The target was a non-specific serine/threonine protein kinase from flowering plants (Mesangiospermae), possibly a single domain of it.

Target sequence: MQTNKEFFPTITVLHIFRQLCAGLKHMQNFDPPYAHNDVKPGNVLITHRKGQQPLALLMDFGSARPARKEIRSRAEALQIQEWAAEHCSAPFRAPELWDCPSHANIDERTDIWSLGCTLYAIMNIFVPLKIKCSS

Starting minibinder sequence: MRRRRRRRLSRIIAVATVVFFASVLLYLVYRNNPEDEENPEEVLEIVAELIEFLFDYVRRYFEREEQ

Folding the sequences together gives this model.
Amino acid sequence: MQTNKEFFPTITVLHIFRQLCAGLKHMQNFDPPYAHNDVKPGNVLITHRKGQQPLALLMDFGSARPARKEIRSRAEALQIQEWAAEHCSAPFRAPELWDCPSHANIDERTDIWSLGCTLYAIMNIFVPLKIKCSS
Amino acid sequence: MRRRRRRRLSRIIAVATVVFFASVLLYLVYRNNPEDEENPEEVLEIVAELIEFLFDYVRRYFEREEQ
């Protein structure tokens, strides 16, 4: 008989995902909108809260910049690919940053892709966090 | 000025993102643990919030594409 300890409970994963979405939405509401550009499990801080689901926060805004960029030439496409190679973690990098078209609009959807990859990774992580009974 | 193929590719990527997230949510719901009682009302509430997040993103994406 298996227990909940083999993987994160569904409700816990949903709470983490909701909080990460809220963080990205907050950045997307800036003027101009900002993207995090390095969303990955290593940049998610998960903290315990007494009697509550864990708090999840995005961290490490060293790659954050205005989200929107119009690409008008091959030179610009190569520049953003080079930038992404240095600032975005490869397993989580959006496809438009791997192979940027010569005429394209890059926007905050790059973070949406990375968040999906992050959620998938978190779902498959053996529960490294111990949630102690408290009350 | 804008190429029709560029818009088609952008739409495909947006749809792919939504499908990816929906598949993950469906997998979470399917992966219930029979030994733990979950609050199904809370699970459904959060799933609905996440779906709204995805639709809001898609809506904003199409609004920008019109410009």

All structures were predicted, and each outcome reflects a score computed for the modelled interface, not a measurement of binding.

## Design 1: E65L

Glu65, in the binder's second helix, had no consistent target contact before it became leucine. The design tied by the score with the starting sequence, which remained the reference for comparison. Leu65 only grazed target Asn105, probably burying too little surface to matter.

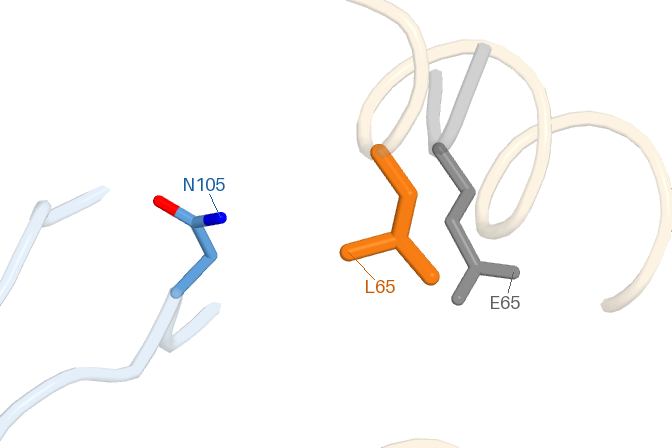
E65L near target Asn105, with the old side chain gray, the new one orange and target residues blue. In every panel, a dashed line is a polar contact in that particular model; the text goes by what most predictions agree on, which may be fewer bonds.

## Design 2: F53P

Proline replaced binder Phe53, a second-helix residue that rested against target Cys21 and Ile112. The result was inferior by the score and was discarded. No reliable binding pose emerged. Proline lacks both the aromatic ring and a backbone hydrogen-bond donor, so it may have disturbed packing and helix together.

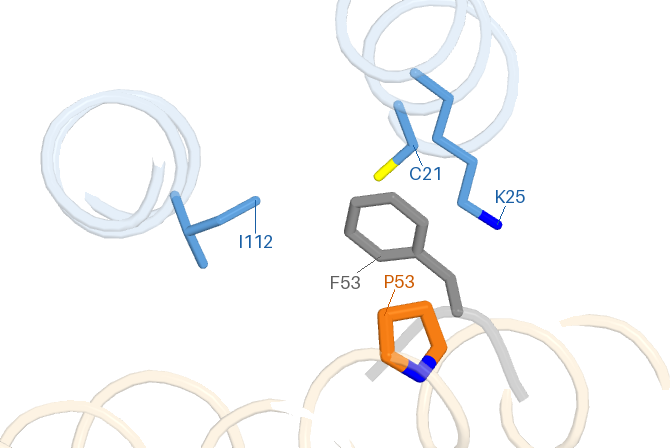
F53P with target Cys21, Lys25 and Ile112.

## Design 3: N33I

Asn33, in the loop between the binder's helices, made no regular target contact and was changed to isoleucine. By the score, this design was inferior, and the reference stood. The binder could not be placed with confidence, a result the contacts did not explain.

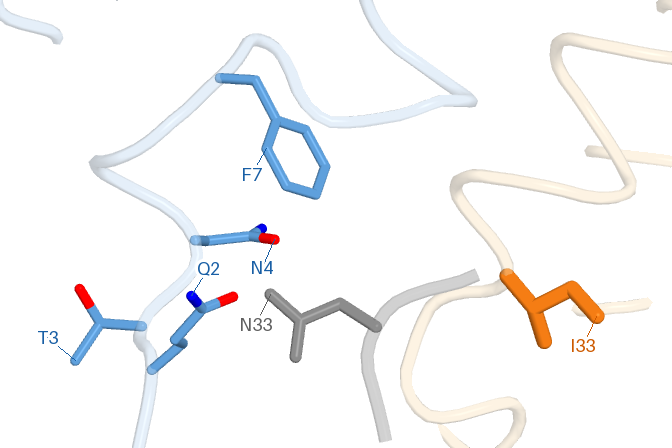
N33I laid onto the reference pose, with target Gln2, Thr3, Asn4 and Phe7.

## Design 4: E49R

Binder Glu49, in the second helix, formed a salt bridge with target Arg18, and this substitution reversed its charge. The design proved far inferior by the score and was dropped. Its pose was uncertain, but repulsion between the two arginines was a plausible cause.

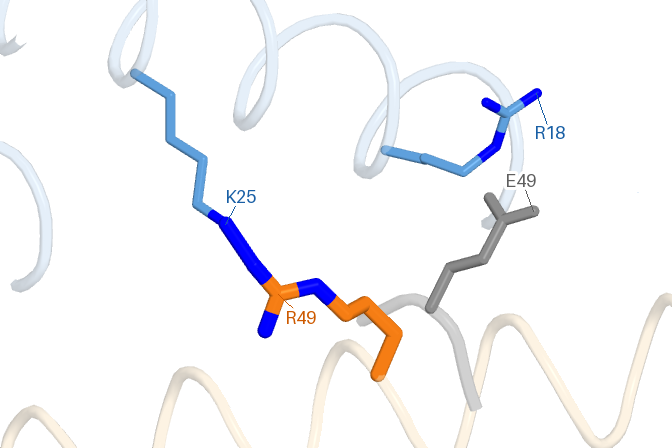
E49R with target Arg18 and Lys25.

## Design 5: L28I

Leu28, in the binder's first helix, sat among target Thr10, Val13, Leu14 and Met123. Exchanging it for isoleucine left the score about level and the reference unchanged. Ile28 traded target Thr10 for Leu119 and kept the other partners, suggesting that this largely hydrophobic patch accepted either shape. Elsewhere, binder Asn32 gained a hydrogen bond to target Thr10, while polar links to target Gln28 and Asp107 disappeared.

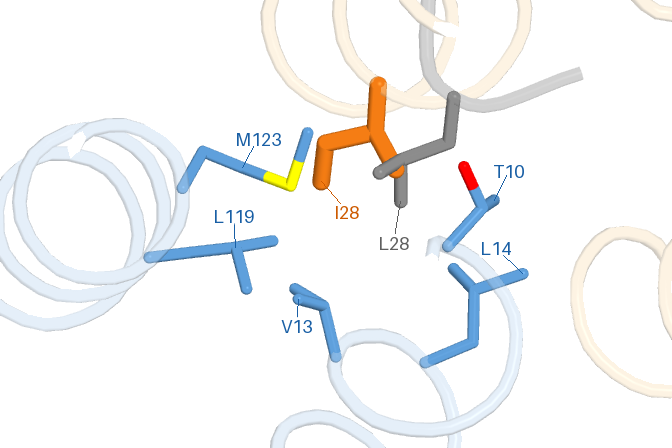
L28I with target Thr10, Val13, Leu14, Leu119 and Met123.

## Design 6: L25I and R64F

Binder Leu25, which touched target Phe17 from the first helix, became isoleucine. In the second helix, phenylalanine replaced Arg64, which formed salt bridges with target Asp107 and Glu108 but lay against the target's positive Arg68. The pair was comparable to the reference by the score and was not kept.

Ile25 still met target Phe17, and Phe64 lay against target Arg68 and Asn105. Relief of repulsion may have offset the lost salt bridges, although neither substitution was tested alone.

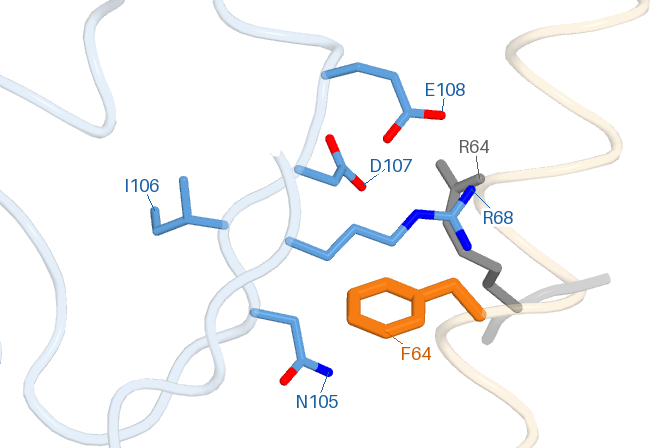
R64F with target Arg68, Asn105, Ile106, Asp107 and Glu108.

## Design 7: I46M

Methionine took the place of binder Ile46, which fitted against target Leu14, His15 and Arg18 from the second helix. This design was inferior by the score and was set aside. There was no dependable pose to inspect. Both residues are hydrophobic, so the site may have preferred isoleucine's compact, branched shape to a longer, flexible chain.

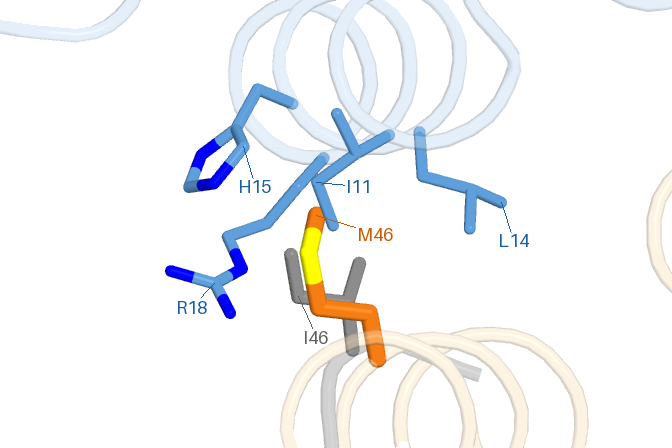
I46M with target Ile11, Leu14, His15 and Arg18.

## Design 8: Y27K

Binder Tyr27, in the first helix, leaned on target Met123 and was replaced by lysine. Far superior by the score, this design became the reference. Lys27 retained that contact and also reached target Tyr120. Binder Arg31 gained hydrogen bonds to target Thr10 and the Phe8 backbone, while binder Leu50 lost touch with target Arg18.

The lysine formed no salt bridge. Its flexible hydrocarbon stem may instead have fitted better than the rigid ring, letting the nearby loop settle against the target.

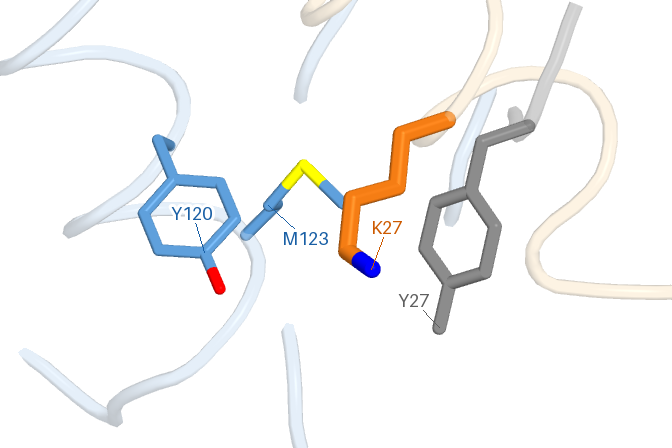
Y27K with target Tyr120 and Met123.

## Design 9: L54F

Binder Leu54, in the second helix, only brushed target Ile112 before being enlarged to phenylalanine. The substitution was inferior by the score and was not retained. Phe54 pressed more fully against target Ile112, but binder Thr17 and Phe21 lost their contacts with that residue. The ring may have crowded the first helix away from a shared partner.

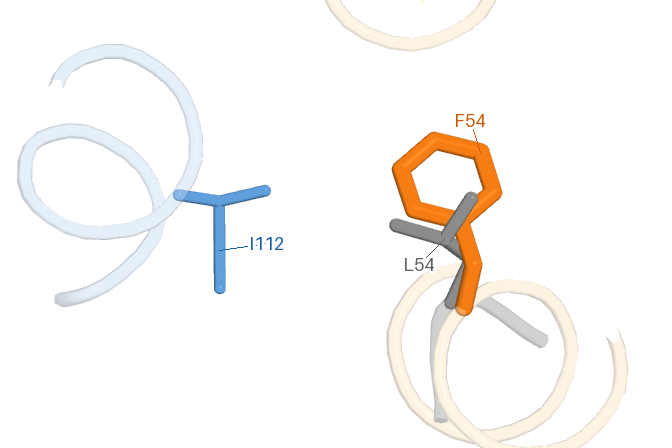
L54F with target Ile112.

## Design 10: R60Y

Tyrosine replaced binder Arg60, a second-helix residue that in this reference just reached target Gln28. By the score the result was inferior, so arginine stayed. Tyr60 merely skimmed target Arg68, and among other shifts binder Leu50 left target Cys21. An aromatic ring probably found little to rest on in this polar area.

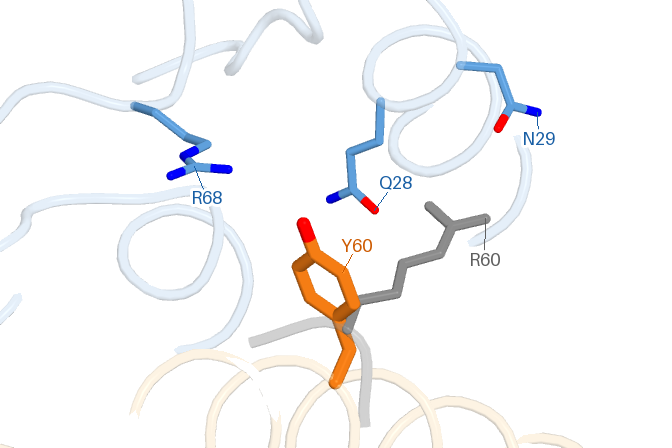
R60Y with target Gln28, Asn29 and Arg68.

## Design 11: Y57A

Binder Tyr57, in the second helix, hydrogen-bonded to target Asp107 and lay along target Asp107, Glu108, Arg109 and Ile112. Trimming it to alanine gave a design roughly equal by the score, leaving the reference in place. Ala57 kept only a faint contact with target Ile112. For all its contacts, the tyrosine apparently offered little net benefit.

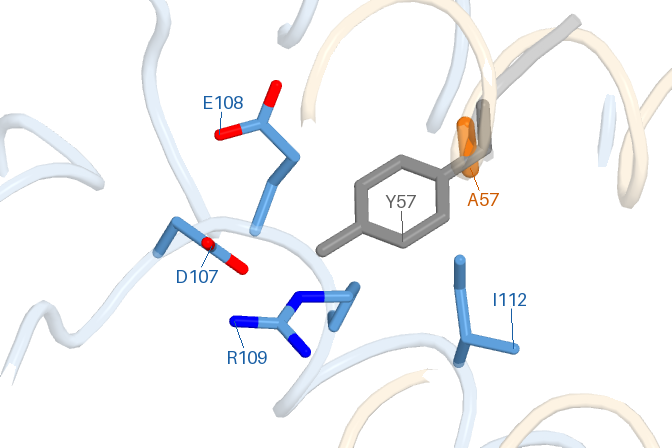
Y57A with target Asp107, Glu108, Arg109 and Ile112.

## Design 12: L28T

Binder Leu28, still nestled among target Thr10, Val13, Leu14 and Met123, became threonine. The design was far inferior by the score and was abandoned. Thr28 touched the same residues except Thr10, and binder Val47 separated from target Leu14. Since the similarly branched isoleucine had been tolerated, the likely problems were threonine's smaller size and its hydroxyl in a nonpolar patch.

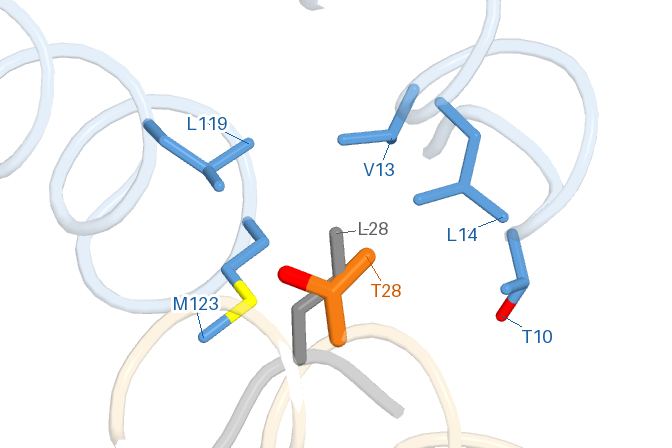
L28T with target Thr10, Val13, Leu14, Leu119 and Met123.

## Design 13: S10G and R31K

Glycine replaced binder Ser10, whose backbone hydrogen-bonded to target Arg109 from the first helix. Lysine replaced the binder's loop residue Arg31, which hydrogen-bonded to target Thr10 and the backbones of Phe8 and Met123. Together they were far inferior by the score, and neither was kept.

Gly10 scarcely met target Arg109, and Lys31 held only the bond to target Met123. Lysine cannot reproduce arginine's spread of hydrogen-bond donors, and glycine tends to loosen helices, so either or both could have been responsible.

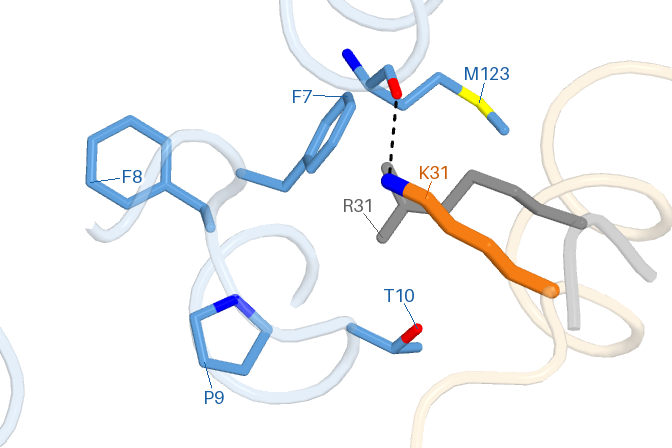
R31K with target Phe7, Phe8, Pro9, Thr10 and Met123.

## Design 14: E49Y

Binder Glu49, the salt-bridge partner of target Arg18, was changed to tyrosine. This design was superior by the score and became the reference, carrying Y27K and E49Y. Tyr49 lay against target Arg18, although binder Val47 lost contact with target Leu14. An aromatic ring can cover an arginine's flat face or hydrocarbon stem, which may have been worth more than the salt bridge while avoiding the repulsion suspected for E49R.

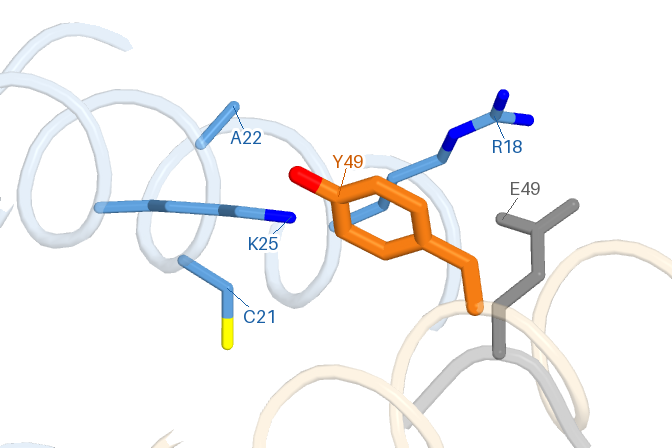
E49Y with target Arg18, Cys21, Ala22 and Lys25.

## Design 15: L28W

Tryptophan was substituted for binder Leu28 at the patch formed by target Thr10, Val13, Leu14 and Met123. The score hardly moved, and leucine was retained. Trp28 touched the same partners, but the binder shifted, gaining a salt bridge from its Arg6 to target Asp99 and losing contacts such as its Thr17 with target Ile112. The patch seemed to accept a larger hydrophobic residue through rearrangement.

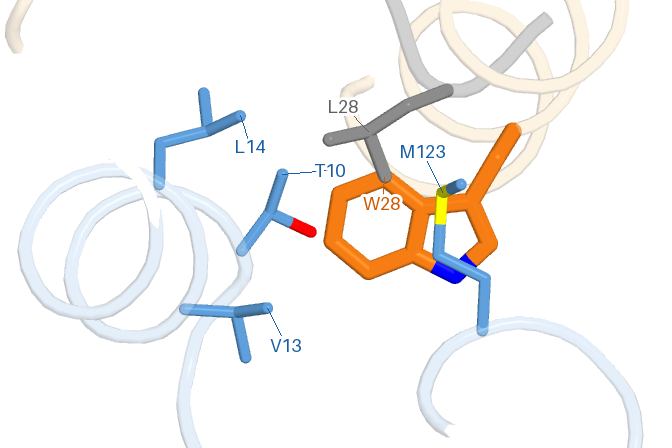
L28W with target Thr10, Val13, Leu14 and Met123.

## Design 16: F20K

Binder Phe20, in the first helix, covered target Trp113, Gly116 and Cys117 before becoming lysine. The score marked this design as inferior, and it went no further. Lys20 reached the same residues, while binder Lys27 lost target Tyr120 and binder Tyr57 lost its hydrogen bond to target Asp107. A flat ring probably suited the uncharged surface around the target's glycine better than a charged chain did.

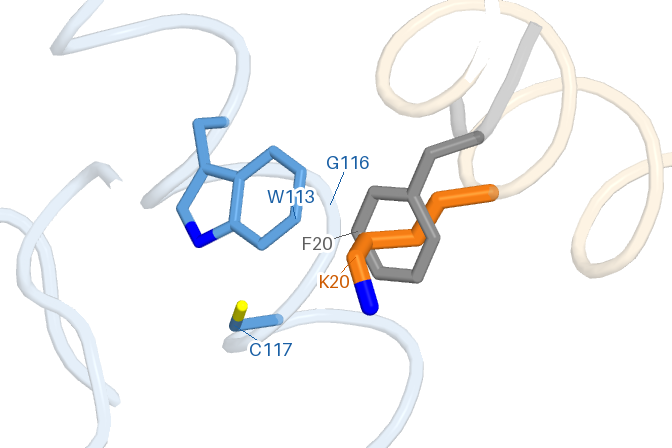
F20K with target Trp113, Gly116 and Cys117.

## Design 17: Y61R and R64Q

In the binder's second helix, arginine replaced Tyr61, which lightly touched target Asp107 and Arg109. Glutamine replaced binder Arg64, which paired with target Asp107 but abutted target Arg68. The combination was superior by the score and became the reference.

Arg61 took over the salt bridge to target Asp107, despite lying near target Arg109, and neutral Gln64 only grazed target Arg68. Binder Arg6 gained a hydrogen bond to target Asn105, while binder Phe21 and Leu50 lost target Phe17. Moving the positive charge may have preserved attraction with less repulsion, but neither substitution could be credited alone.

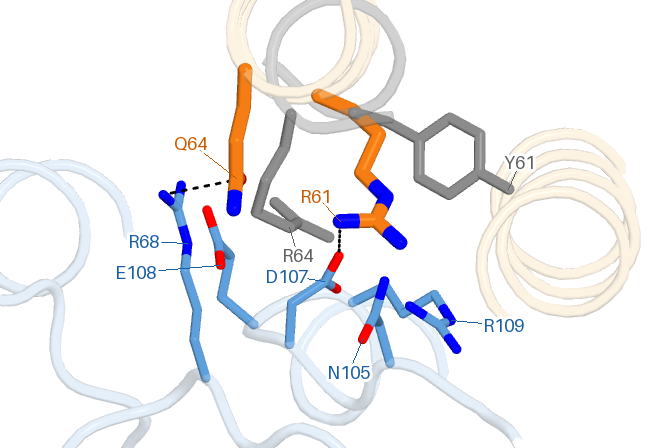
Y61R and R64Q with target Arg68, Asn105, Asp107, Glu108 and Arg109.

## Design 18: Y49E and R60Y

Binder Tyr49, lying against target Arg18, reverted to glutamate. Tyrosine also replaced binder Arg60, which now hydrogen-bonded to target Gln28 and formed a salt bridge with target Glu108. By the score, the pair was far inferior, and the reference held.

Glu49 regained its salt bridge to target Arg18, whereas Tyr60 lost the arginine's polar links and only brushed target Arg68. Each new residue had been the less favored choice in an earlier single substitution, so both probably contributed.

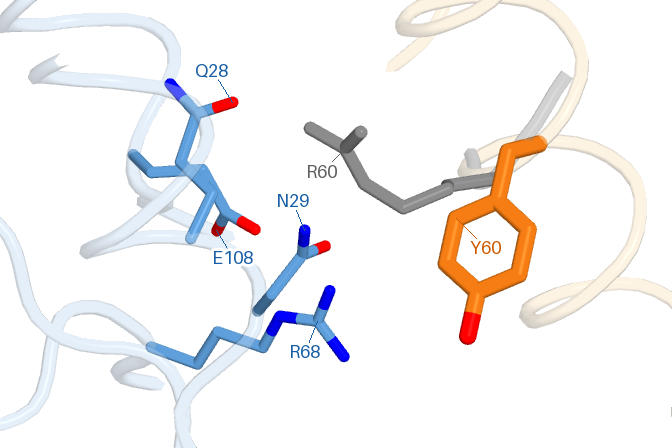
R60Y with target Gln28, Asn29, Arg68 and Glu108.

## Design 19: R3E

Arg3, near the start of the binder's first helix, had no persistent target partner and was changed to glutamate. The design was on a par with the reference by the score and was not adopted. Glu3 lay near the like-charged target Glu70, while binder Arg6 met that glutamate and moved away from target Arg72. These electrostatic changes may have cancelled out.

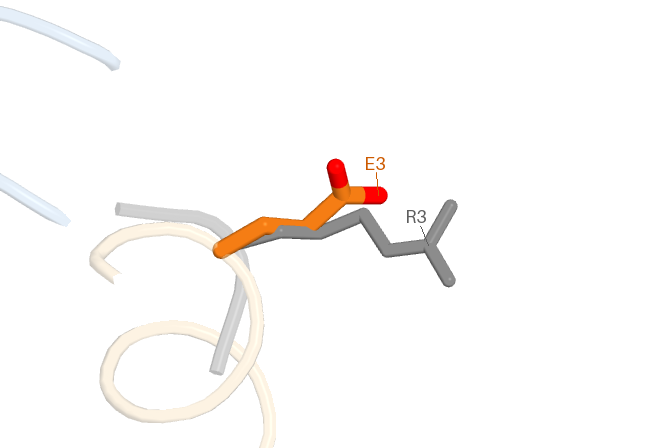
R3E, with no target residue close enough to be drawn.

## The resulting binder

Design 17 was the best overall, carrying Y27K, E49Y, Y61R and R64Q. It was far superior to the start by the score, and its interface was predicted with confidence.

Final sequence: MRRRRRRRLSRIIAVATVVFFASVLLKLVYRNNPEDEENPEEVLEIVAYLIEFLFDYVRRRFEQEEQ

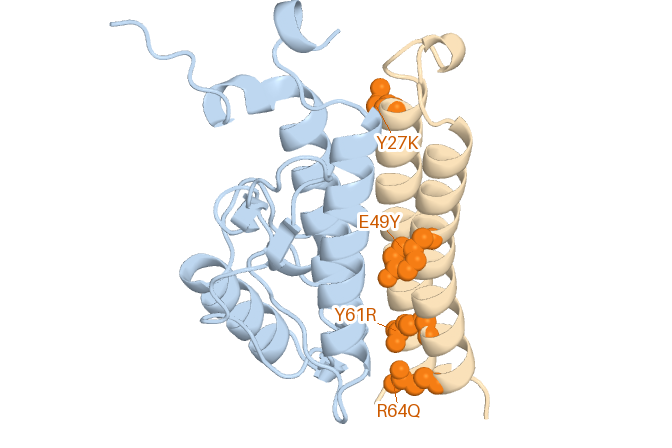
The whole final complex, with the target pale blue, the binder pale orange and side chains that differ from the start as orange spheres.

## What the predictions favored

The predictions favored a hydrophobic face spanning both binder helices. It included an aromatic ring at position 20 over target Trp113, Gly116 and Cys117, and a sizeable nonpolar residue at 28 against target Val13, Leu14 and Met123. Binder Ile46 by target Leu14 and binder Phe53 by target Cys21 and Ile112 were each preferred to the one alternative tried. Binder Phe21 and Val24 shared this face but were never varied.

Around it, the favored binder residues were Arg31 for hydrogen bonds to the target backbone, Tyr49 against target Arg18, and Arg60 near target Gln28 and Glu108. Arg61 paired with target Asp107 was favored in combination with a neutral Gln64. Lysine was much preferred to tyrosine at binder position 27, perhaps indirectly, since it had no steady target contact in the final model.

The predictions argued against proline at binder position 53, lysine at 20, a small polar residue at 28, isoleucine at loop position 33, aromatic rings at 54 or 60, and a positive charge facing target Arg18.